Fitting a minibinder to a NIPSNAP domain

How can a small helical protein cover a patch of alanines and aromatic rings while accommodating the charged and polar groups around it? Burying nonpolar surface is generally favorable, but taking water away from a charge is costly unless a partner replaces it. This was the problem posed by a site on a NIPSNAP domain-containing protein from Actinomycetes.

The target sequence, possibly one domain of the full protein: MAEYMLAQLRLRYGFATLERYNATMPLVRDLFESQGIRLRHGVVTRVGPLFEAWNLWEIEDQGHVARAFAALASSPSPEFETVAQALDEIVVSEDVRYLESLPFSPV

The starting binder, 70 residues long: GLLEELRRLSPEEAARRFERLADEPAATGTPGQRMTLRAFRRTFEAGFEQGDPALAEEIIEHFVAFLESN

Co-folded model of the target and the binder:
């Protein structure tokens, strides 16, 4: 049974924000993957609340994200600070849910 | 010390203390430090909501270590 963290992000309004988000998230993905947290899906609203993005991350357990941040923050790379700065400037709010897969789910 | 203090609190008291202790680092820290604090807060809250003392303990340890090094 797979465990997930779903991050629901409200971004600042604007095309430039989405551009910066698309440029930033590959770095976020690589940082988390270095800690064993895999991005399974990254989506943005096409119809509905605009400037909203969802990222589904596969984790080992609910403590995995905190362990990842503890490791990354203890010896912060330039990439870690670059990502944090970018997200701080473009993300208005973030809602997080911890989820488990259901038996019918392919992932 | 701080670690033992936080371990003794009820979930509501611990959440309030966590917020107070995080106020200065959240205001004056680097973007990476602020992002880290938010992640600790979210995981801490999940641990108490589910009544998982091992998870809550793990997060308290990470948070205290973060405060002592920053």
């Amino acid at each position: 049974m797979a465990e997930y963290m779903l991050a629901q992000l409200r971004l600042r309004y604007g095309f430039a924000t989405l551009e910066r988000y698309n440029a930033t998230m590959p770095l976020v993905r690589d940082l988390f993957e270095s800690q064993g947290i895999r991005l399974r899906h990254g989506v943005v609203t096409r119809v509905g609340p605009l400037f909203e993005a969802w990222n589904l991350w596969e984790i080992e357990d609910q403590g995995h994200v905190a362990r990842a941040f503890a490791a990354l923050a203890s010896s912060p790379s330039p990439e870690f600070e670059t990502v944090a700065q970018a997200l701080d400037e473009i993300v208005v709010s973030e809602d997080v849910r911890y989820l488990e897969s259901l038996p019918f789910s392919p992932v | 010390g701080l670690l033992e203090e936080l371990r003794r609190l009820s979930p509501e008291e611990a959440a309030r203390r966590f917020e107070r202790l995080a106020d200065e680092p959240a205001a004056t820290g680097t973007p990476g430090q602020r992002m880290t604090l938010r992640a600790f807060r979210r995981t801490f809250e999940a641990g108490f909501e589910q009544g998982d003392p091992a998870l809550a303990e793990e997060i308290i340890e990470h948070f205290v270590a973060f405060l002592e090094s920053n």

All structures and binding outcomes described here were predicted by computer, and none was measured.

At the start, the binder's third helix ran from target E81, A84 and D88, across F69 and A66, to the strand residues E94, V96 and Y98. Its fourth helix met target Q62, R67 and A70. Each step made one or more swaps in the best binder so far, called the template, and was judged against it.

Step 1, F40D+R42E+E58K: probably a far worse binder, by prediction. In the template, F40 lay against target A66 and A70, while R42 and E58 formed salt bridges with target E94 and R67. The variant could not be placed on the target with confidence. A carboxylate facing two methyl groups and two like-charge pairings were all plausible causes, but their effects could not be separated.

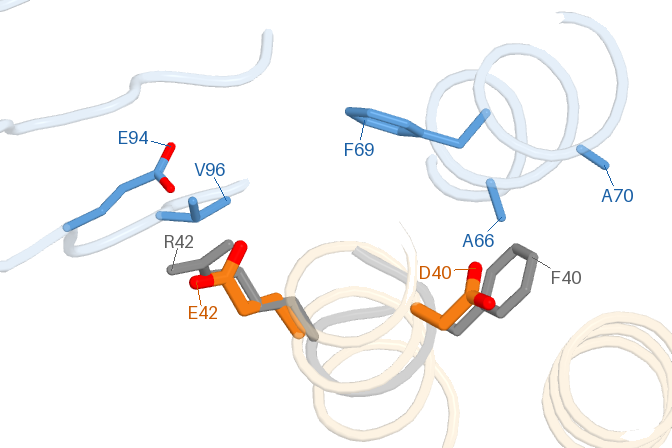
Binder swaps R42E and F40D near target A66, F69, A70, E94 and V96, with old side chains gray, new ones orange and target residues blue. In every panel, a dashed line is a polar contact in that particular model; the description keeps to bonds found in a majority of the models.

In step 2, variant R42Q was modelled as a binder about equivalent to the template, which was retained. The arginine, on the third helix, had paired with target E94, hydrogen bonded to its backbone and rested on V96. Glutamine only grazed those residues. Losing so much at no clear cost suggested that this salt bridge contributed little, as is common for ion pairs open to water.

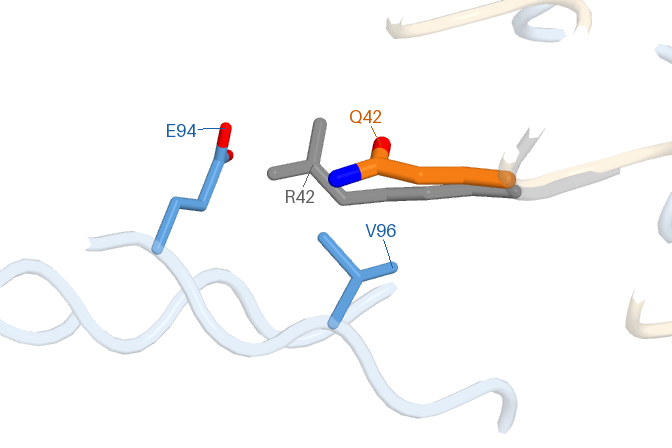
Binder swap R42Q beside target E94 and V96.

The A46L change in step 3 seemed to help predicted binding. Alanine, farther along the third helix, had touched only target Y98, whereas leucine reached both Y98 and Q62. The larger nonpolar group probably filled the space between them, outweighing the loss of binder Q50's hydrogen bond to target Q62 and binder R42's packing against target E94. This variant became the template.

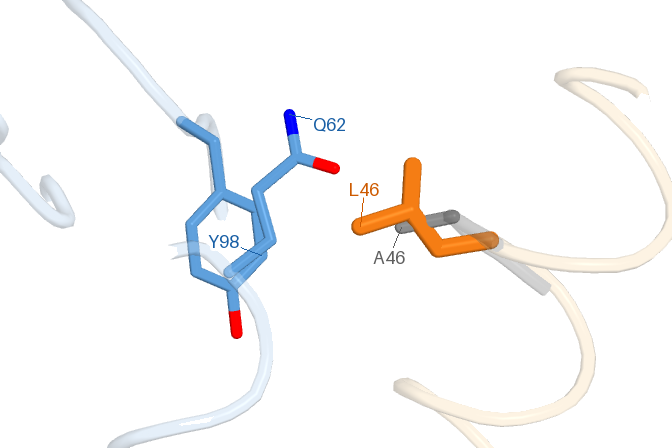
Binder swap A46L with target Q62 and Y98.

Step 4, F40M+R42K: probably a worse binder, according to the prediction. Methionine kept the phenylalanine's contact with target A70 but lost A66. Lysine preserved the salt bridge to target E94 and the contact with V96, and added a hydrogen bond to the E94 backbone. Suspicion therefore fell on position 40, where a flexible chain may cover two alanines less well than a flat ring, although neither swap was tried alone.

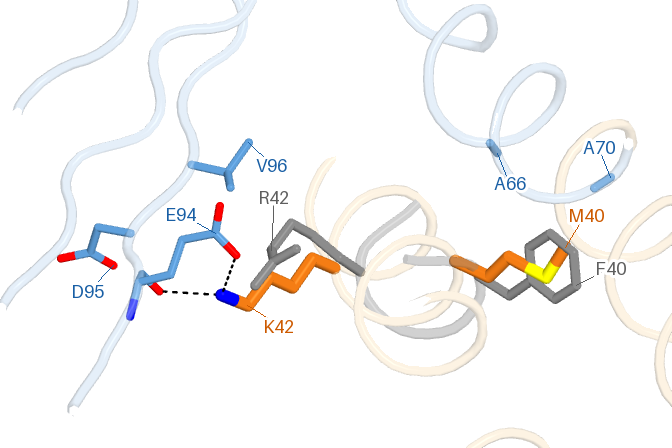
Binder swaps R42K and F40M with target A66, A70, E94, D95 and V96.

In step 5, variant G32R+F40M behaved computationally as a severely compromised binder. Near the start of the third helix, glycine had made a backbone hydrogen bond to target E81. Arginine instead formed a salt bridge with E81 and leaned on target F80, while methionine again reached only A70. Binder P31 gained target D88, but binder T30 lost its hydrogen bond to E81, and binder M35 and T36 lost target F80 and A73, respectively. The bulky arginine may have disturbed its neighbors.

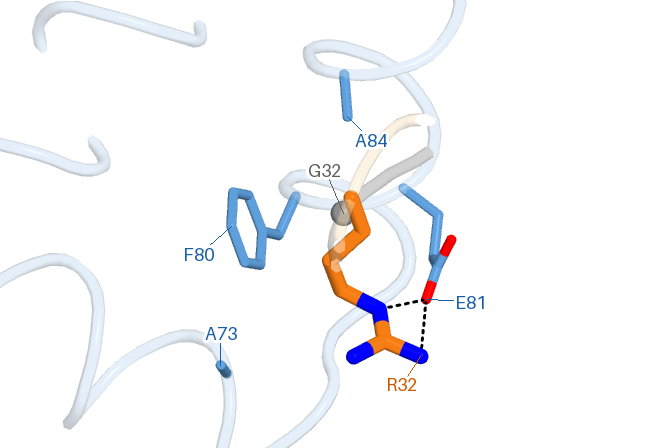
Binder swap G32R among target A73, F80, E81 and A84.

The A27R+G32A change in step 6 appeared to help in the prediction, and both swaps were carried forward. Position 27, on the second helix, had no lasting target contact before or after. Alanine 32 exchanged the backbone hydrogen bond for packing against target F80 and E81, while binder M35 lost F80. A methyl group fitting beside the ring was an appealing explanation, but a contribution from A27R could not be excluded.

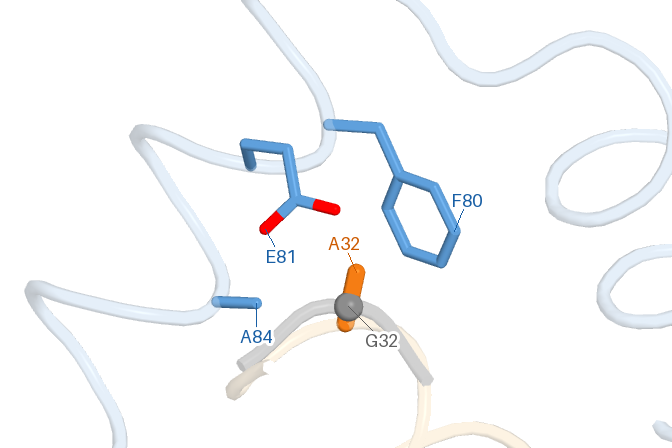
Binder swap G32A beside target F80, E81 and A84.

Step 7, G29A: probably a worse binder, as modelled. Neither residue, in the loop before the third helix, touched the target consistently, so contacts did not explain the result. Glycine allows backbone angles that are strained for alanine, and this turn may have needed them.

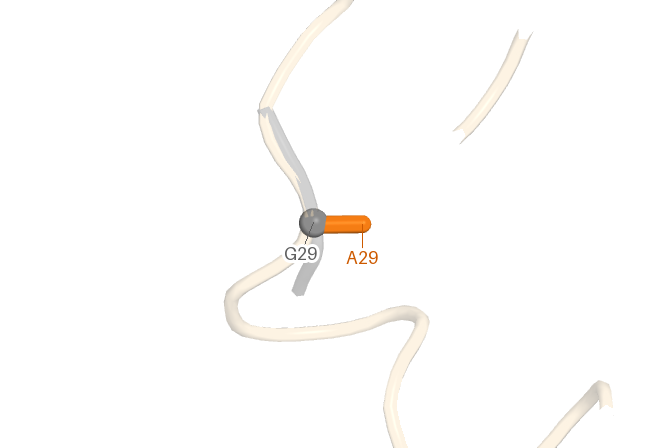
Binder swap G29A, with no target residue close enough to draw.

In step 8, variant P25R+F44H was predicted to bind about as well as the template and was not adopted. These positions, on the second and third helices, held no steady contact with the target in either form, which may be why such marked chemical changes were tolerated.

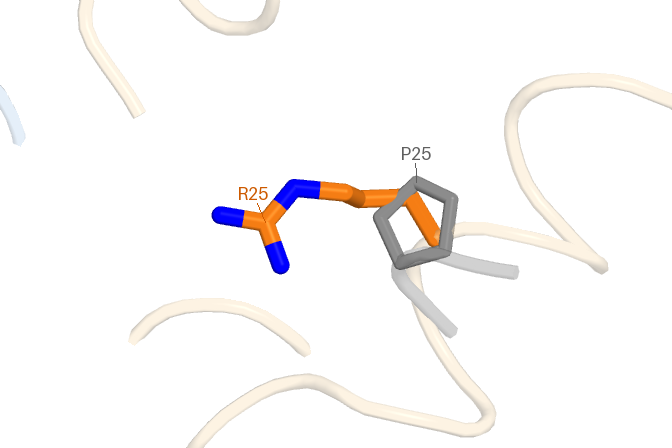
Binder swap P25R, with no target residue within drawing range.

The E45R+F63L change in step 9 seemed to improve computed binding and entered the template. Neither position 45 on the third helix nor 63 on the fourth engaged the target, before or after. Binder H62, however, gained a contact with target A66. The fourth helix may have settled differently, but neither swap could be credited individually.

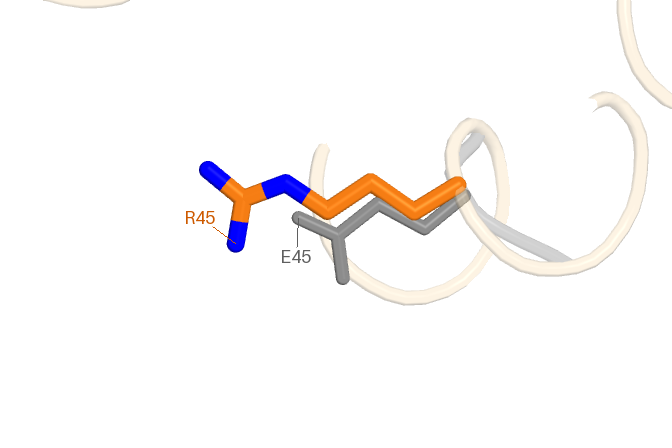
Binder swap E45R, with no target residue near enough to show.

Step 10, T36R+A39E: probably a worse binder, the calculation indicated. Both third-helix positions kept their partners, target F69 and A73 for position 36 and F69 for position 39. Arginine added target F80, and glutamate added V65 and A66. Meanwhile binder M35 traded target L87 for F80, binder T43 lost target A66, and binder F66 lost target A73. The new contacts put charges against nonpolar surface, probably costing more in lost hydration than they returned.

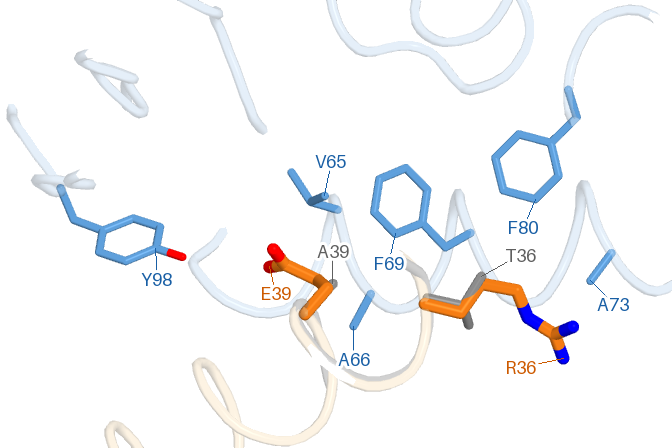
Binder swaps T36R and A39E with target V65, A66, F69, A73, F80 and Y98.

In step 11, variant A32T+F40V+F66I was modelled as a much weaker binder. Threonine added target A84 to the F80 and E81 contacts of alanine. Valine, however, scarcely reached target A66 and missed A70, and isoleucine, on the fourth helix, gave up target A73. Binder M35 also lost target L87. Removing two aromatic rings plausibly left the target's alanines poorly covered, though crowding by threonine remained possible.

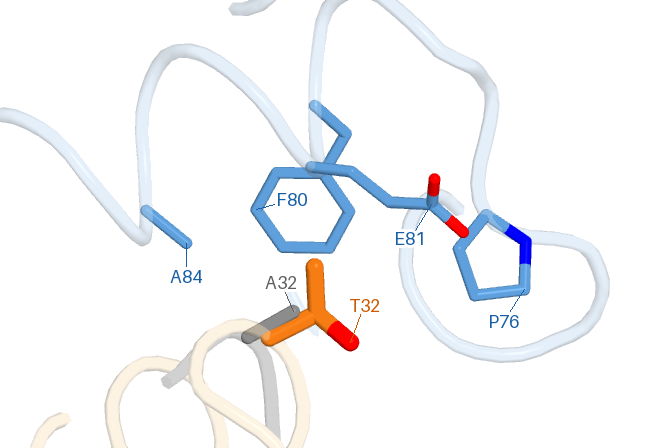
Binder swap A32T among target P76, F80, E81 and A84.

The L46F+Q50N change in step 12 seemed to do little to predicted binding, so the template stood. Phenylalanine spanned target Q62 and Y98 as leucine had, and the shorter asparagine gave up an already faint contact with Q62. Leucine apparently provided enough bulk at position 46.

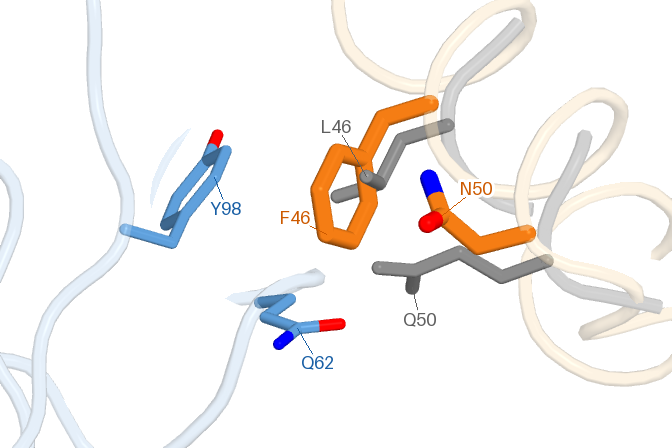
Binder swaps L46F and Q50N with target Q62 and Y98.

Step 13, R42K+L46A: probably a worse binder, on the computed evidence. Lysine kept the salt bridge to target E94 but lost V96, and alanine no longer held either target Q62 or Y98. Since L46A reversed the gain isolated in step 3, it was the likelier cause, although lysine may have added to the loss.

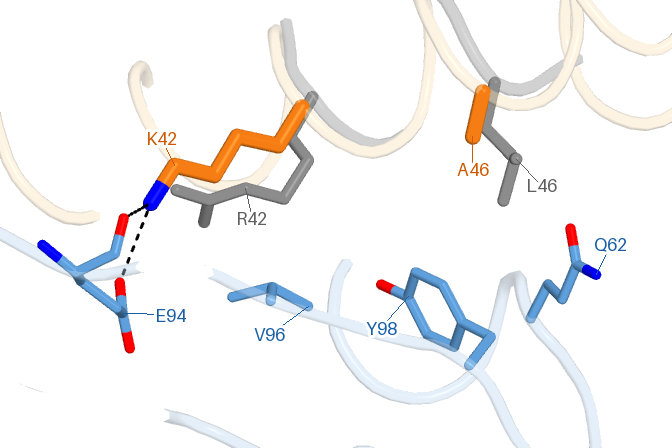
Binder swaps R42K and L46A with target Q62, E94, V96 and Y98.

In step 14, variant A39L+Q50F behaved as a compromised binder in the prediction. Leucine extended from target F69 to V65 and A66, while phenylalanine lost the glutamine's slight touch on target Q62. Binder T30 and A32 gained hydrogen bonds to target E81, but binder T43 lost target A66, as in step 10. With a charged and a nonpolar replacement both accompanying that loss, size at position 39 looked like a shared problem.

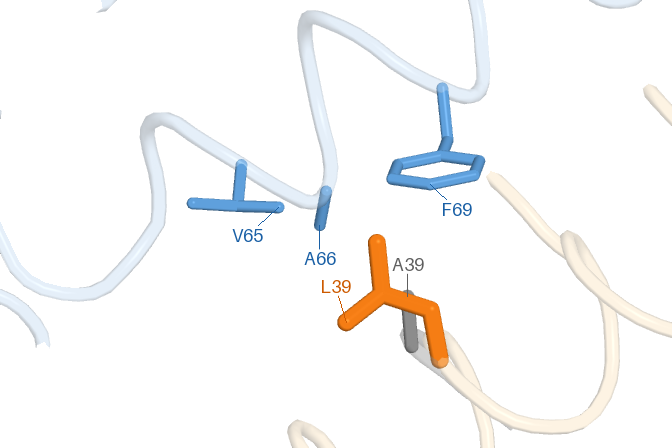
Binder swap A39L beside target V65, A66 and F69.

The H62Y change in step 15 appeared to make no real difference to modelled binding and was not kept. Tyrosine lay on target A66, R67 and A70, just as histidine had. Along the same fourth helix, binder L55 and E58 stopped packing against target Q62 and R67, respectively. Either ring seemed able to cover this surface.

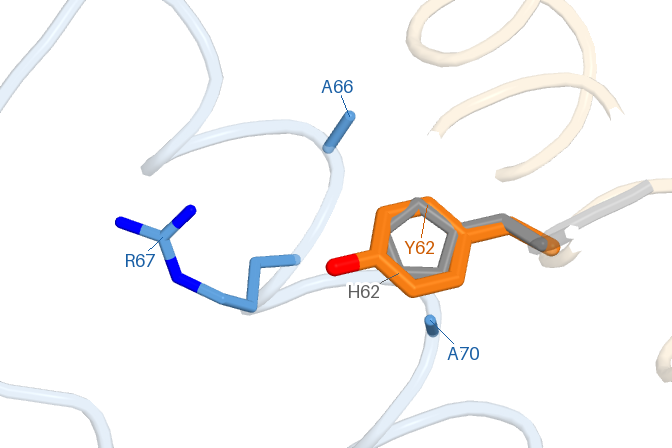
Binder swap H62Y with target A66, R67 and A70.

Step 16, L55H+F66V: probably a far worse binder, as predicted. Histidine retained leucine's contact with target Q62, but valine fell short of target A73, and binder M35 lost target L87. These modest losses hardly explained so large a drop. Replacing two large hydrophobic residues on the fourth helix may also have loosened the binder's own packing.

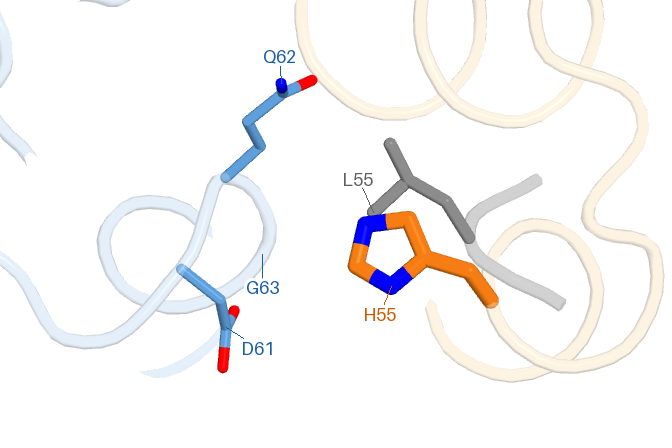
Binder swap L55H near target D61, Q62 and G63.

In step 17, variant A32E+F40K+E58F was computed to be a severely compromised binder. No reliable bound arrangement emerged, leaving only the old contacts as a guide. Glutamate would have faced the like charge of target E81, lysine would have replaced the ring over target A66 and A70, and phenylalanine could not have kept the salt bridge to target R67. Any of these could have contributed.

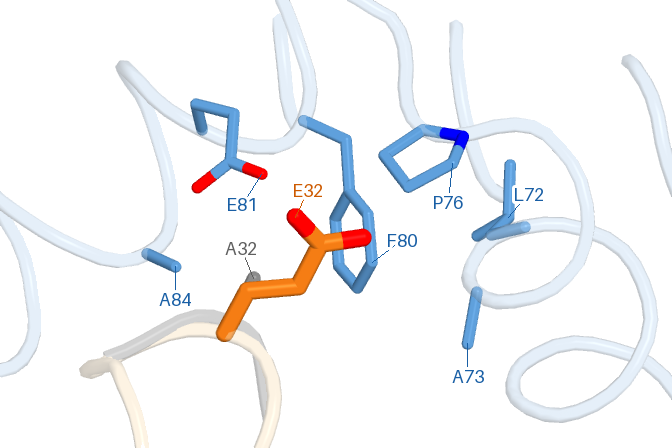
Binder swap A32E, laid onto the earlier design's pose, among target L72, A73, P76, F80, E81 and A84.

The D23E+F48H+I59A change in step 18 seemed to help predicted binding, and all three swaps were kept. Positions 23 and 48, on the second and third helices, had no persistent target contact in either form, and alanine 59, on the fourth, lost a marginal one with target A66. Binder Q50 recovered its hydrogen bond to target Q62, while binder F66 left target A73. A small repositioning of the helices was possible, but the contacts did not establish a cause.

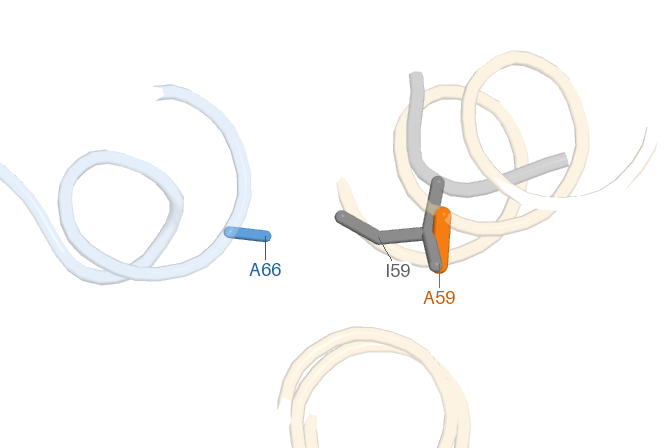
Binder swap I59A near target A66.

This last template was the best design overall, with a confidently modelled interface and far better predicted binding than the start. It carried D23E+A27R+G32A+E45R+A46L+F48H+I59A+F63L.

Its sequence: GLLEELRRLSPEEAARRFERLAEEPARTGTPAQRMTLRAFRRTFRLGHEQGDPALAEEAIEHLVAFLESN

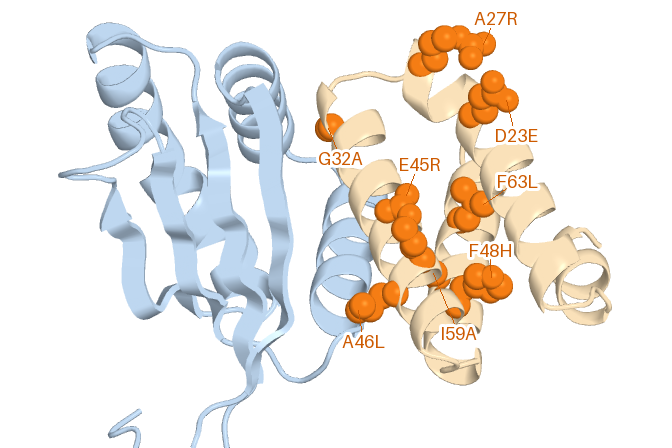
The whole final complex, with the target pale blue, the binder pale orange and side chains that differ from the start as orange spheres.

The predictions favored a largely nonpolar third helix with side chains sized to the target surface. The clearest preference was for a large hydrophobic residue at binder position 46, leucine or apparently phenylalanine, against target Q62 and Y98. The better designs also kept F40 over target A66 and A70, and had alanine at 32 and 39, opposite target F80 and F69. Rings thus faced alanines and alanines faced rings, although the evidence for this came from combined swaps. Binder P31, M35, T36 and T43 completed that face.

On the fourth helix, the predictions favored keeping L55 against target Q62 and accepted histidine or tyrosine at binder position 62. Binder R34, R42 and E58 paired with target D88, E94 and R67, respectively, though glutamine served about as well at 42 and R34 was never varied. The changes to avoid appeared to be charges on the nonpolar patch, like charges facing each other, bulk at 32 or 39, and loss of binder G29, F40 or possibly F66. Additional contacts did not guarantee better predicted binding, and some gains came from swaps with no steady target contact at all.